Interviewer: A tryptophan sits in a loop of this target, large, flat and greasy, with a faintly polar edge. The target is a DUF6922 domain-containing protein from Bacillota, and the binder is a nanobody, a single antibody domain. Here are both chains, numbered sequentially from the first residue shown.
Target: MKKTIPERFKIYFWDVNIDEIDLEKHKRFVIERILNYGDHQALFWLKENYDETMIKEAVKKSRNLTRKTARFWQAYFNLSEEEMRCFTKF
Starting nanobody: EVQLVESGGGLVQAGGSLRLFCAASGFTIGDYDVAWLRQAPGKRREWVALIMIGGSTYYADSVKDRFTISRDNAKNTVSLQMNSLKPEDTAIYFCARQRGPGSALWGQGTQVTVSS

Predicted starting complex, target first:
């Protein structure tokens, strides 16, 4: 059975075809979008669908986080700038 | 004042190509995820392509492998290269960025008409 994004969070995916989003295939995109724009309830849902290791890897390897989001999760996971692609060139 | 302006639309024969441009003023386009959407007569606006802040791109299944979204930070623009155009690609094309949760900044759109 295909998991879907709950109706109440579809406002964060206004710019894509929500029916084409697969939570496994597009996990990085879903994590990035919720980290950038989601509220507390969206973050809770994210943690129920992706374990903390997956979320931490997205924080470290994504170049798609806003500056605000990147700084928040840097502090949350106690990461150095060198560990995060948002703050390094490679 | 912040603004997006689309250009590059026109009439083209099926199988042809067009390149659309989305110019930003009042903000740096590379600081936002930017999407192209389109609306055909009598239909709901549908998503076409997305370029994220870090350069990752995503496409609707209907345009995948035919359309390419890209960004030119020096010109403060996002573009959409449309190849192998079909009559069903006929629509007004809009670019948009996020303005807030559930809210977007839109351009006025540019008409693309693909004749058979």
């Amino acid at each position: 059975m295909k998991k879907t994004i709950p109706e109440r969070f579809k406002i964060y995916f206004w710019d894509v075809n929500i029916d084409e989003i697969d939570l496994e295939k597009h996990k990085r995109f879903v994590i990035e979008r919720i980290l950038n724009y989601g509220d507390h309830q969206a973050l809770f849902w994210l943690k129920e669908n992706y374990d903390e290791t997956m979320i931490k890897e997205a924080v470290k390897k994504s170049r798609n986080l806003t500056r605000k989001t990147a700084r928040f999760w840097q502090a949350y996971f106690n990461l150095s700038e060198e560990e995060m692609r948002c703050f390094t060139k490679f | 004042e912040v603004q997006l302006v689309e250009s590059g639309g026109g009439l083209v024969q099926a199988g042809g190509s067009l390149r659309l441009f989305c110019a930003a003023s009042g903000f740096t386009i590379g600081d936002y995820d930017v999407a192209w959407l389109r609306q055909a007569p009598g239909k709901r606006r549908e998503w076409v392509a997305l370029i994220m802040i870090g350069g990752s791109t995503y496409y609707a299944d209907s345009v995948k492998d035919r359309f390419t979204i890209s960004r030119d930070n020096a010109k403060n623009t996002v573009s959409l290269q449309m190849n192998s155009l079909k009559p069903e690609d006929t629509a007004i094309y809009f670019c948009a960025r996020q303005r807030g949760p559930g809210s977007a900044l839109w351009g006025q759109g540019t008409q693309v008409t693909v004749s058979s």
How does the nanobody meet that tryptophan?

Designer: It is W14 of the target, and the nanobody's CDR3 loop covers it: binder residues A96, Q98 and A104 all rest against it. Next door, CDR1 residue D33 forms a salt bridge with the target's helical R33, and CDR2 lies over the target's F29 and the loop around N64. All of this is computed, the outcomes included: a structure prediction model's score for the interface, not a laboratory test, decides each verdict.

Interviewer: The first round pairs two CDR2 mutations, L50A and Y59F. Could you give me your best estimate of whether they strengthen, weaken or preserve binding to the target?

Designer: They weaken it, by this estimate, so the starting design stays the best. Before the change, the binder's L50 packs against F29 on a target helix, while Y59 only grazes E20. Afterwards the model can't place either residue with confidence. Alanine offers F29 much less greasy surface, which may matter, but the round doesn't separate the two mutations.

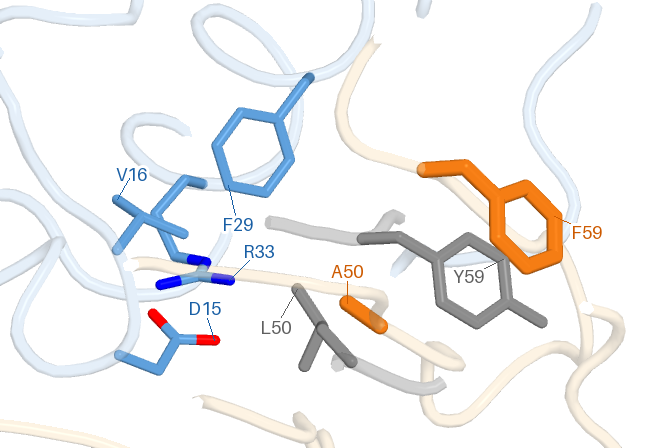
L50A and Y59F on the nanobody, with the old side chains in gray, the new ones in orange and the target's D15, V16, F29 and R33 in blue. These views use one predicted model apiece and draw its polar contacts as dashes; some don't hold up in repeat predictions, and the text doesn't count them.

Interviewer: Next is G54N, also in CDR2. Is this variant predicted to strengthen or weaken binding to the target?

Designer: Predicted to weaken it, so it is dropped. G54 has no side chain; its backbone hydrogen-bonds to the target's R63 and N64, both in a loop. With asparagine there, the model loses its confident placement of the residue. My inference is that a side chain is hard to fit where the two backbones run so close.

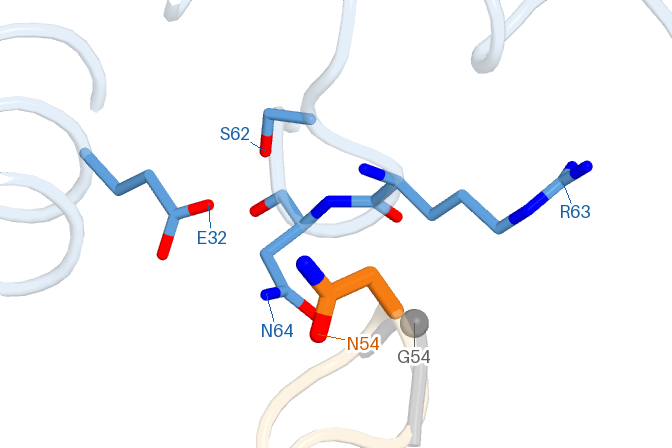
G54N laid onto the earlier design's pose, near the target's E32, S62, R63 and N64.

Interviewer: Now I53L in CDR2 comes together with Q98R in CDR3. Is this a worse binder than the best design so far?

Designer: No, it is predicted to bind better, and both mutations carry forward. I53 packs on the target's T66; L53 reaches N64 as well. Q98 hydrogen-bonds to W14 and packs on W14 and Y37. R98 keeps that packing, swaps the bond for one to the backbone of Y12, and adds a salt bridge with D15, although it also sits near the like-charged R33. G54 loses its backbone bond to R63. The new charge pairing may help, but the gain belongs to the pair.

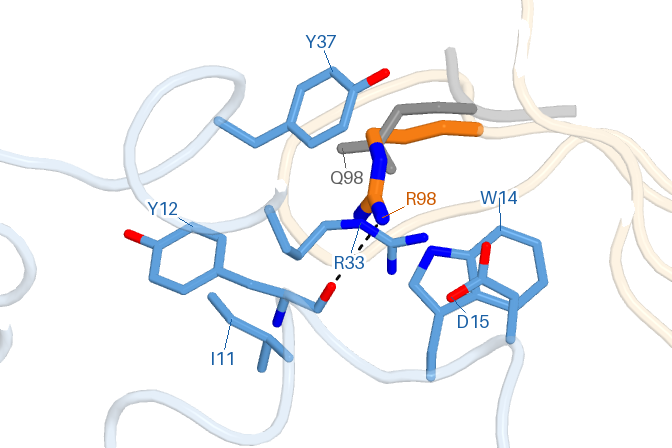
Q98R on the nanobody, beside the target's I11, Y12, W14, D15, R33 and Y37.

Interviewer: With those two in place, A35S changes a CDR1 residue. Could you give me your best estimate of whether it strengthens, weakens or preserves binding?

Designer: It strengthens it by a large margin, by this estimate, and S35 joins the best design so far. A35 only brushes the target's D15, whereas S35 hydrogen-bonds to it and packs against it. There is a price: D33 gives up a hydrogen bond to Y37, and W47 gives up one to the backbone of D15, along with its packing on N17. A small polar group facing an acid probably outweighs that.

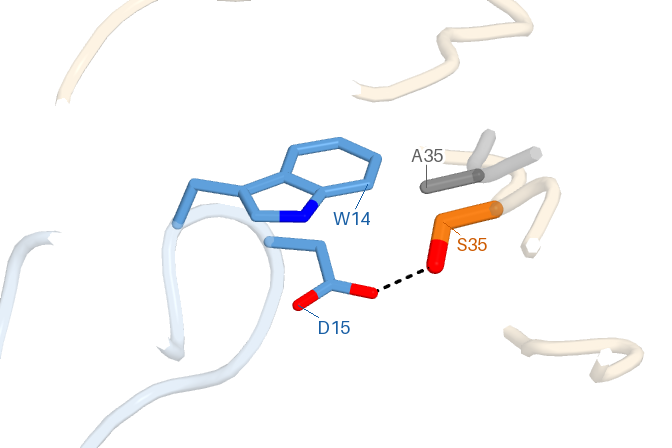
A35S on the nanobody, facing the target's W14 and D15.

Interviewer: Back to CDR2 for S56T. Is this variant predicted to strengthen or weaken binding to the target?

Designer: Predicted to strengthen it, so T56 is kept. S56 hydrogen-bonds to the target's N64, and T56 does the same. The listed contacts therefore don't explain the gain. Threonine keeps the hydroxyl and adds one methyl group, and that little extra bulk may help.

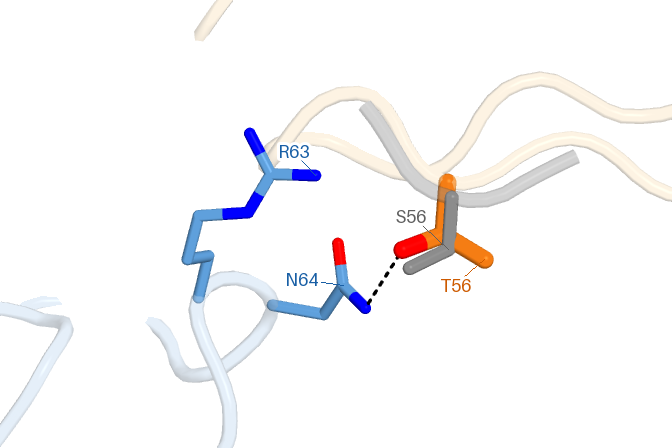
S56T on the nanobody, near the target's R63 and N64.

Interviewer: Position 35 comes up again, this time as S35R. Is the result a worse binder than the best design so far?

Designer: Yes, it is predicted to bind far worse, and S35 stays. Serine's hydrogen bond and packing on the target's D15 give way to an arginine the model can't position reliably. On charge alone, arginine ought to like an acid. Its size is the likelier problem, since the residues that do well here are small.

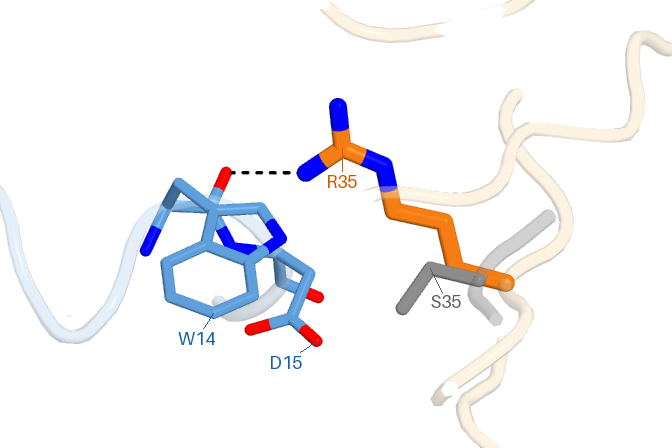
S35R on the nanobody, facing the target's W14 and D15.

Interviewer: The next round joins L53I and G54N, neighbors in CDR2. Could you give me your best estimate of their effect on binding?

Designer: They weaken it severely, by this estimate, and neither is kept. In the best design so far, L53 packs on the target's N64 and L65, and G54 makes a backbone hydrogen bond to N64. With both changed, neither residue has a trustworthy position. G54N also does badly without this partner, so it may account for much of the loss, but what L53I does by itself remains unknown.

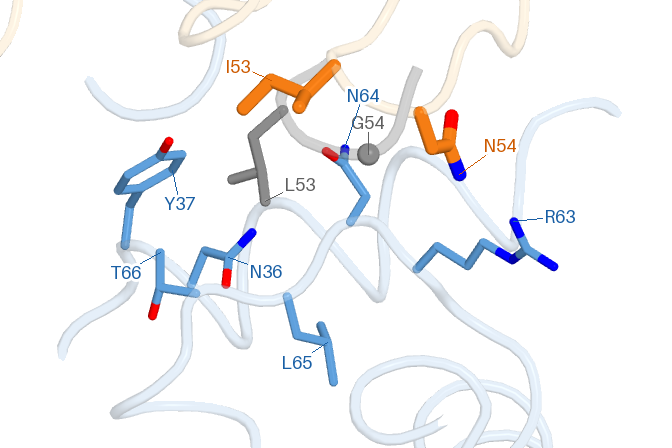
L53I and G54N on the nanobody, near the target's N36, Y37, R63, N64, L65 and T66.

Interviewer: L53T, then, leaves the glycine alone. Is it predicted to strengthen or weaken binding to the target?

Designer: Predicted to weaken it, and by a lot, so L53 stays. The leucine's packing on N64 and L65 shrinks to a light touch on R63 and N64. Threonine is shorter and more polar, so it probably can't fill the space beside the target's L65.

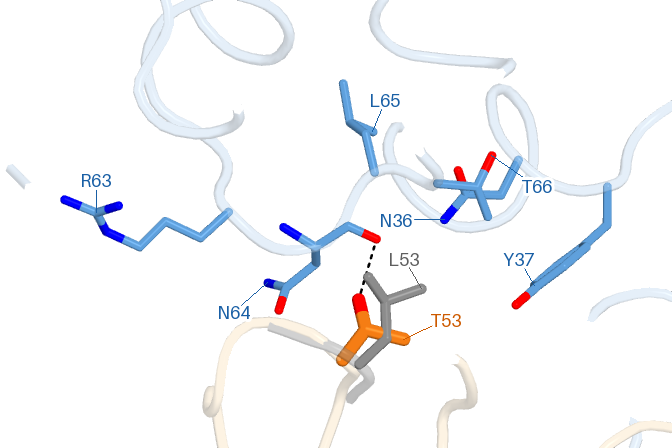
L53T on the nanobody, near the target's N36, Y37, R63, N64, L65 and T66.

Interviewer: And L53V, which stays greasy? Is that a worse binder than the best design so far?

Designer: Yes, far worse, by prediction, and it is set aside. V53 makes only faint contact with N64, and the packing on L65 is gone. Because valine is as water-shy as this spot could ask, reach seems to matter as well as greasiness: it is one carbon shorter than leucine.

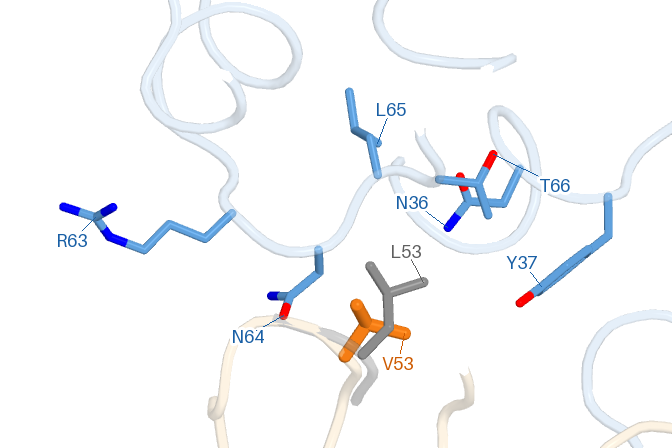
L53V on the nanobody, near the target's N36, Y37, R63, N64, L65 and T66.

Interviewer: Next come L50Y in CDR2 and R97Y in CDR3, together. Do they strengthen, weaken or preserve binding, by your best estimate?

Designer: They weaken it greatly, by this estimate, and the best design so far is unchanged. L50 starts out packed on the target's F29, and R97 just skims W14. Neither tyrosine gets a dependable placement. Tyrosine is bulkier than leucine and may crowd the surface around F29, but the two mutations arrive together, so the blame can't be assigned.

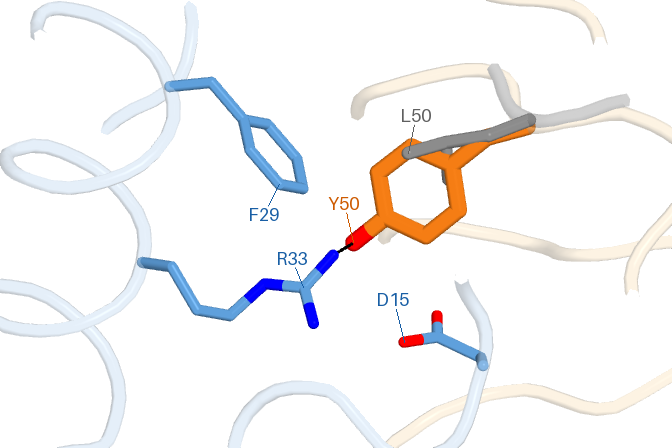
L50Y on the nanobody, near the target's D15, F29 and R33.

Interviewer: G54W puts a very large side chain on that CDR2 glycine. Is it predicted to strengthen or weaken binding to the target?

Designer: Predicted to weaken it, by a wide margin, so G54 remains. The backbone hydrogen bond to the target's N64 is no longer modelled with confidence, nor is the tryptophan itself. As with asparagine, the likely trouble is having to house a side chain here at all.

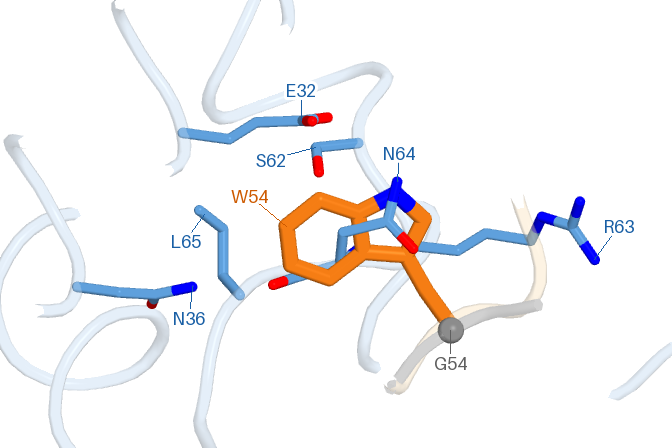
G54W laid onto the earlier design's pose, near the target's E32, N36, S62, R63, N64 and L65.

Interviewer: T56R is next, in CDR2. Does it make a worse binder than the best design so far?

Designer: Yes, a far worse one, by prediction, and T56 is retained. The threonine's hydrogen bond to N64 disappears, and R56 ends up close to the target's R28. Two positive charges repel, which probably adds to the cost of the lost bond.

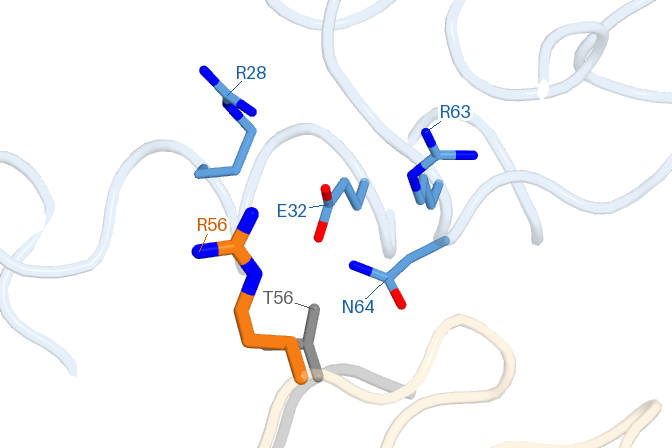
T56R on the nanobody, near the target's R28, E32, R63 and N64.

Interviewer: Two CDR3 mutations follow, R97Y and P101R. What is your best estimate: stronger, weaker or the same?

Designer: Weaker, by this estimate, so both are left out. Y97 skims W14 just as R97 does. P101 grazes the target's I11, while R101 gains packing on D39. Meanwhile R98 loses its packing on Y37. That loss may outweigh the new contact, though the round can't say which mutation causes it.

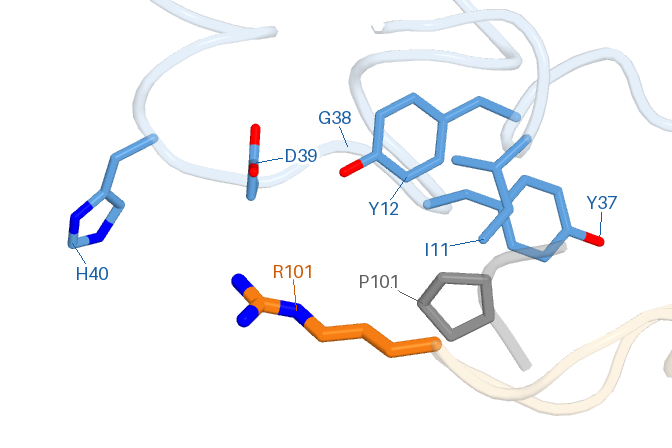
P101R on the nanobody, near the target's I11, Y12, Y37, G38, D39 and H40.

Interviewer: Then G55P in CDR2 with P101D in CDR3. Is this variant predicted to strengthen or weaken binding to the target?

Designer: Predicted to weaken it, and the best design so far stands. Residue 55 lightly touches N64 as either glycine or proline. D101 has no lasting contact with the target, where P101 at least grazes I11. Farther off, the framework residue W47 loses its packing on D15. Proline is stiffer than glycine and might shift the loop, but the contacts don't settle which mutation matters.

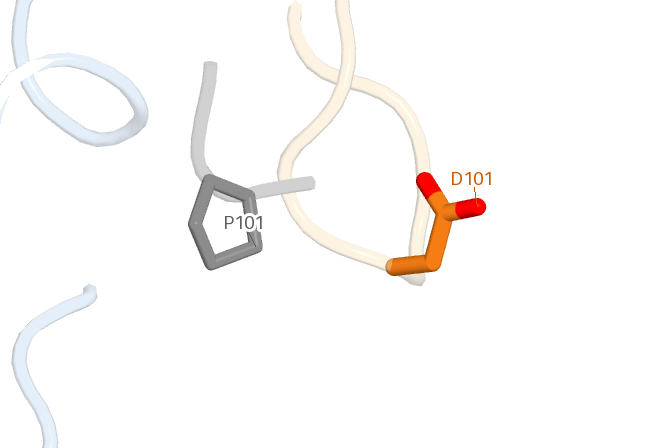
P101D, with the old binder laid onto the new pose; no target residue lies close enough to be drawn.

Interviewer: R98M revisits the CDR3 arginine. Is it a worse binder than the best design so far?

Designer: Yes, it is predicted to bind worse, so R98 stays. The contacts don't explain why. R98 currently packs on the target's W14 and Y37, and M98 packs on both and on Y12 too. The salt bridge to D15, seen when the arginine first arrives, isn't among the current contacts, so it can't simply be credited. More packing, evidently, isn't always a better prediction.

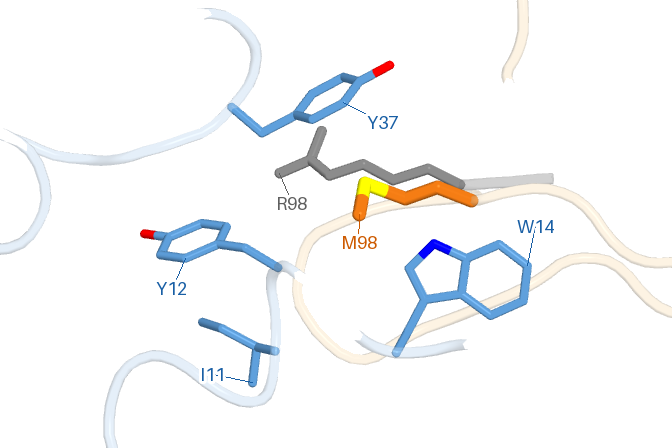
R98M on the nanobody, near the target's I11, Y12, W14 and Y37.

Interviewer: T56Q offers another polar side chain in CDR2. Does it strengthen, weaken or preserve binding, by your best estimate?

Designer: It weakens it heavily, by this estimate, and T56 holds its place. Q56 can hydrogen-bond in principle, yet the bond to N64 is lost and only a slight touch remains. Glutamine is longer and more flexible, so it probably doesn't settle where the compact threonine does.

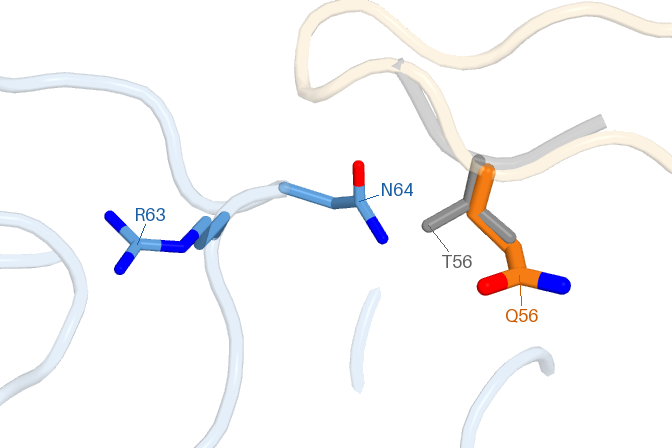
T56Q on the nanobody, near the target's R63 and N64.

Interviewer: D33L swaps the CDR1 acid for a greasy residue. Is it predicted to strengthen or weaken binding to the target?

Designer: Predicted to weaken it, by a large margin, so D33 is kept. The aspartate's salt bridge with the target's R33 goes, and the leucine has no confident position. A greasy side chain can't pair with that positive charge.

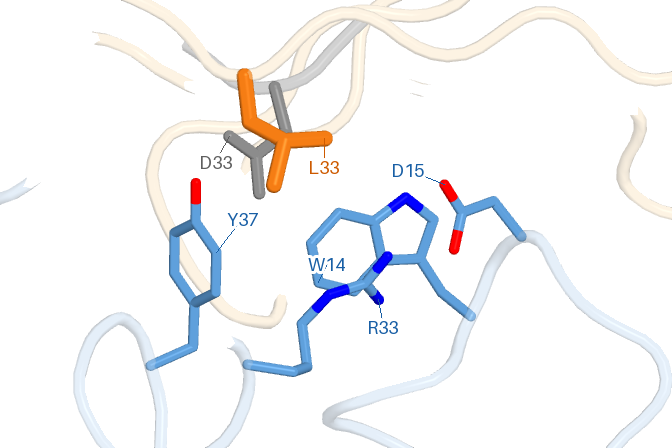
D33L on the nanobody, near the target's W14, D15, R33 and Y37.

Interviewer: And D33A, which simply trims the side chain? Is that a worse binder than the best design so far?

Designer: Yes, far worse, by prediction, and the aspartate stays. Again the salt bridge is lost and the new residue is poorly placed. Since alanine is small, bulk is unlikely to be the main fault; the missing negative charge fits both results.

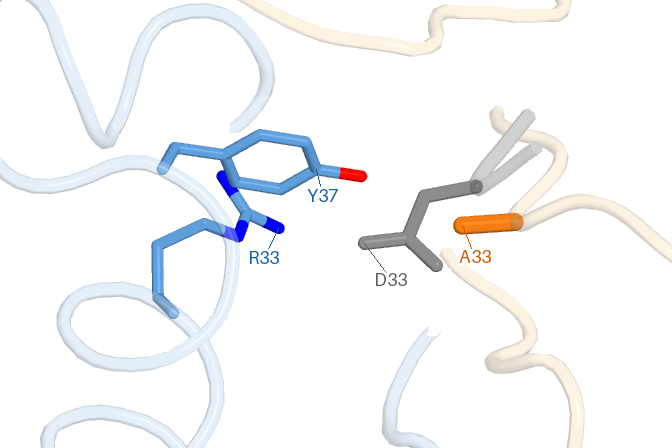
D33A on the nanobody, near the target's R33 and Y37.

Interviewer: So where does the nanobody end up?

Designer: With four mutations, A35S, I53L, S56T and Q98R, and a predicted interface far better than the starting one. Whether it really binds is unknown.
Final nanobody: EVQLVESGGGLVQAGGSLRLFCAASGFTIGDYDVSWLRQAPGKRREWVALIMLGGTTYYADSVKDRFTISRDNAKNTVSLQMNSLKPEDTAIYFCARRRGPGSALWGQGTQVTVSS

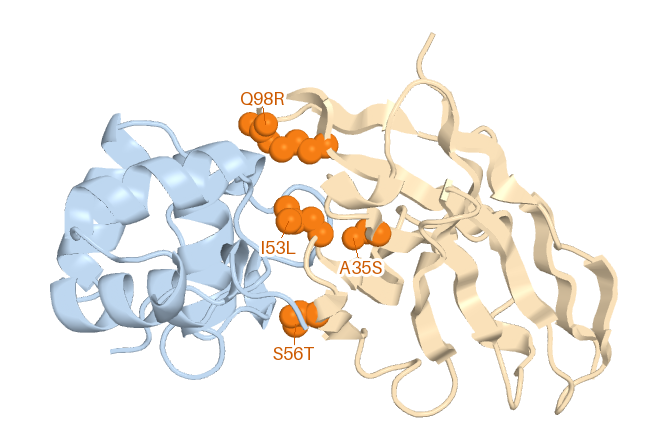
The whole final complex, with the target in pale blue, the nanobody in pale orange and the side chains that differ from the start as orange spheres.

Interviewer: What does this target want from a binder, then?

Designer: The predictions favor a negative charge at binder position 33, to pair with the target's R33; neither leucine nor alanine replaces it. At 35 they favor something small and polar beside D15: serine beats alanine, and arginine fails. At 53 they favor leucine, long enough to pack on N64 and L65, over valine or threonine; isoleucine is never tested alone. Position 54 should stay glycine, free to offer its backbone to N64. At 56 a compact hydroxyl suits N64, with threonine ahead of serine and both arginine and glutamine to be avoided.

Some advice is less certain. Leucine at 50 suits F29, but both replacements come with partners. Arginine at 98, lying against W14 and Y37, is favored over methionine, for reasons the contacts don't show. Changes at 55, 97 and 101 bring no predicted gain, though each is tested only in company. Above all, the predictions favor side chains that fit closely over ones that merely add bulk or charge.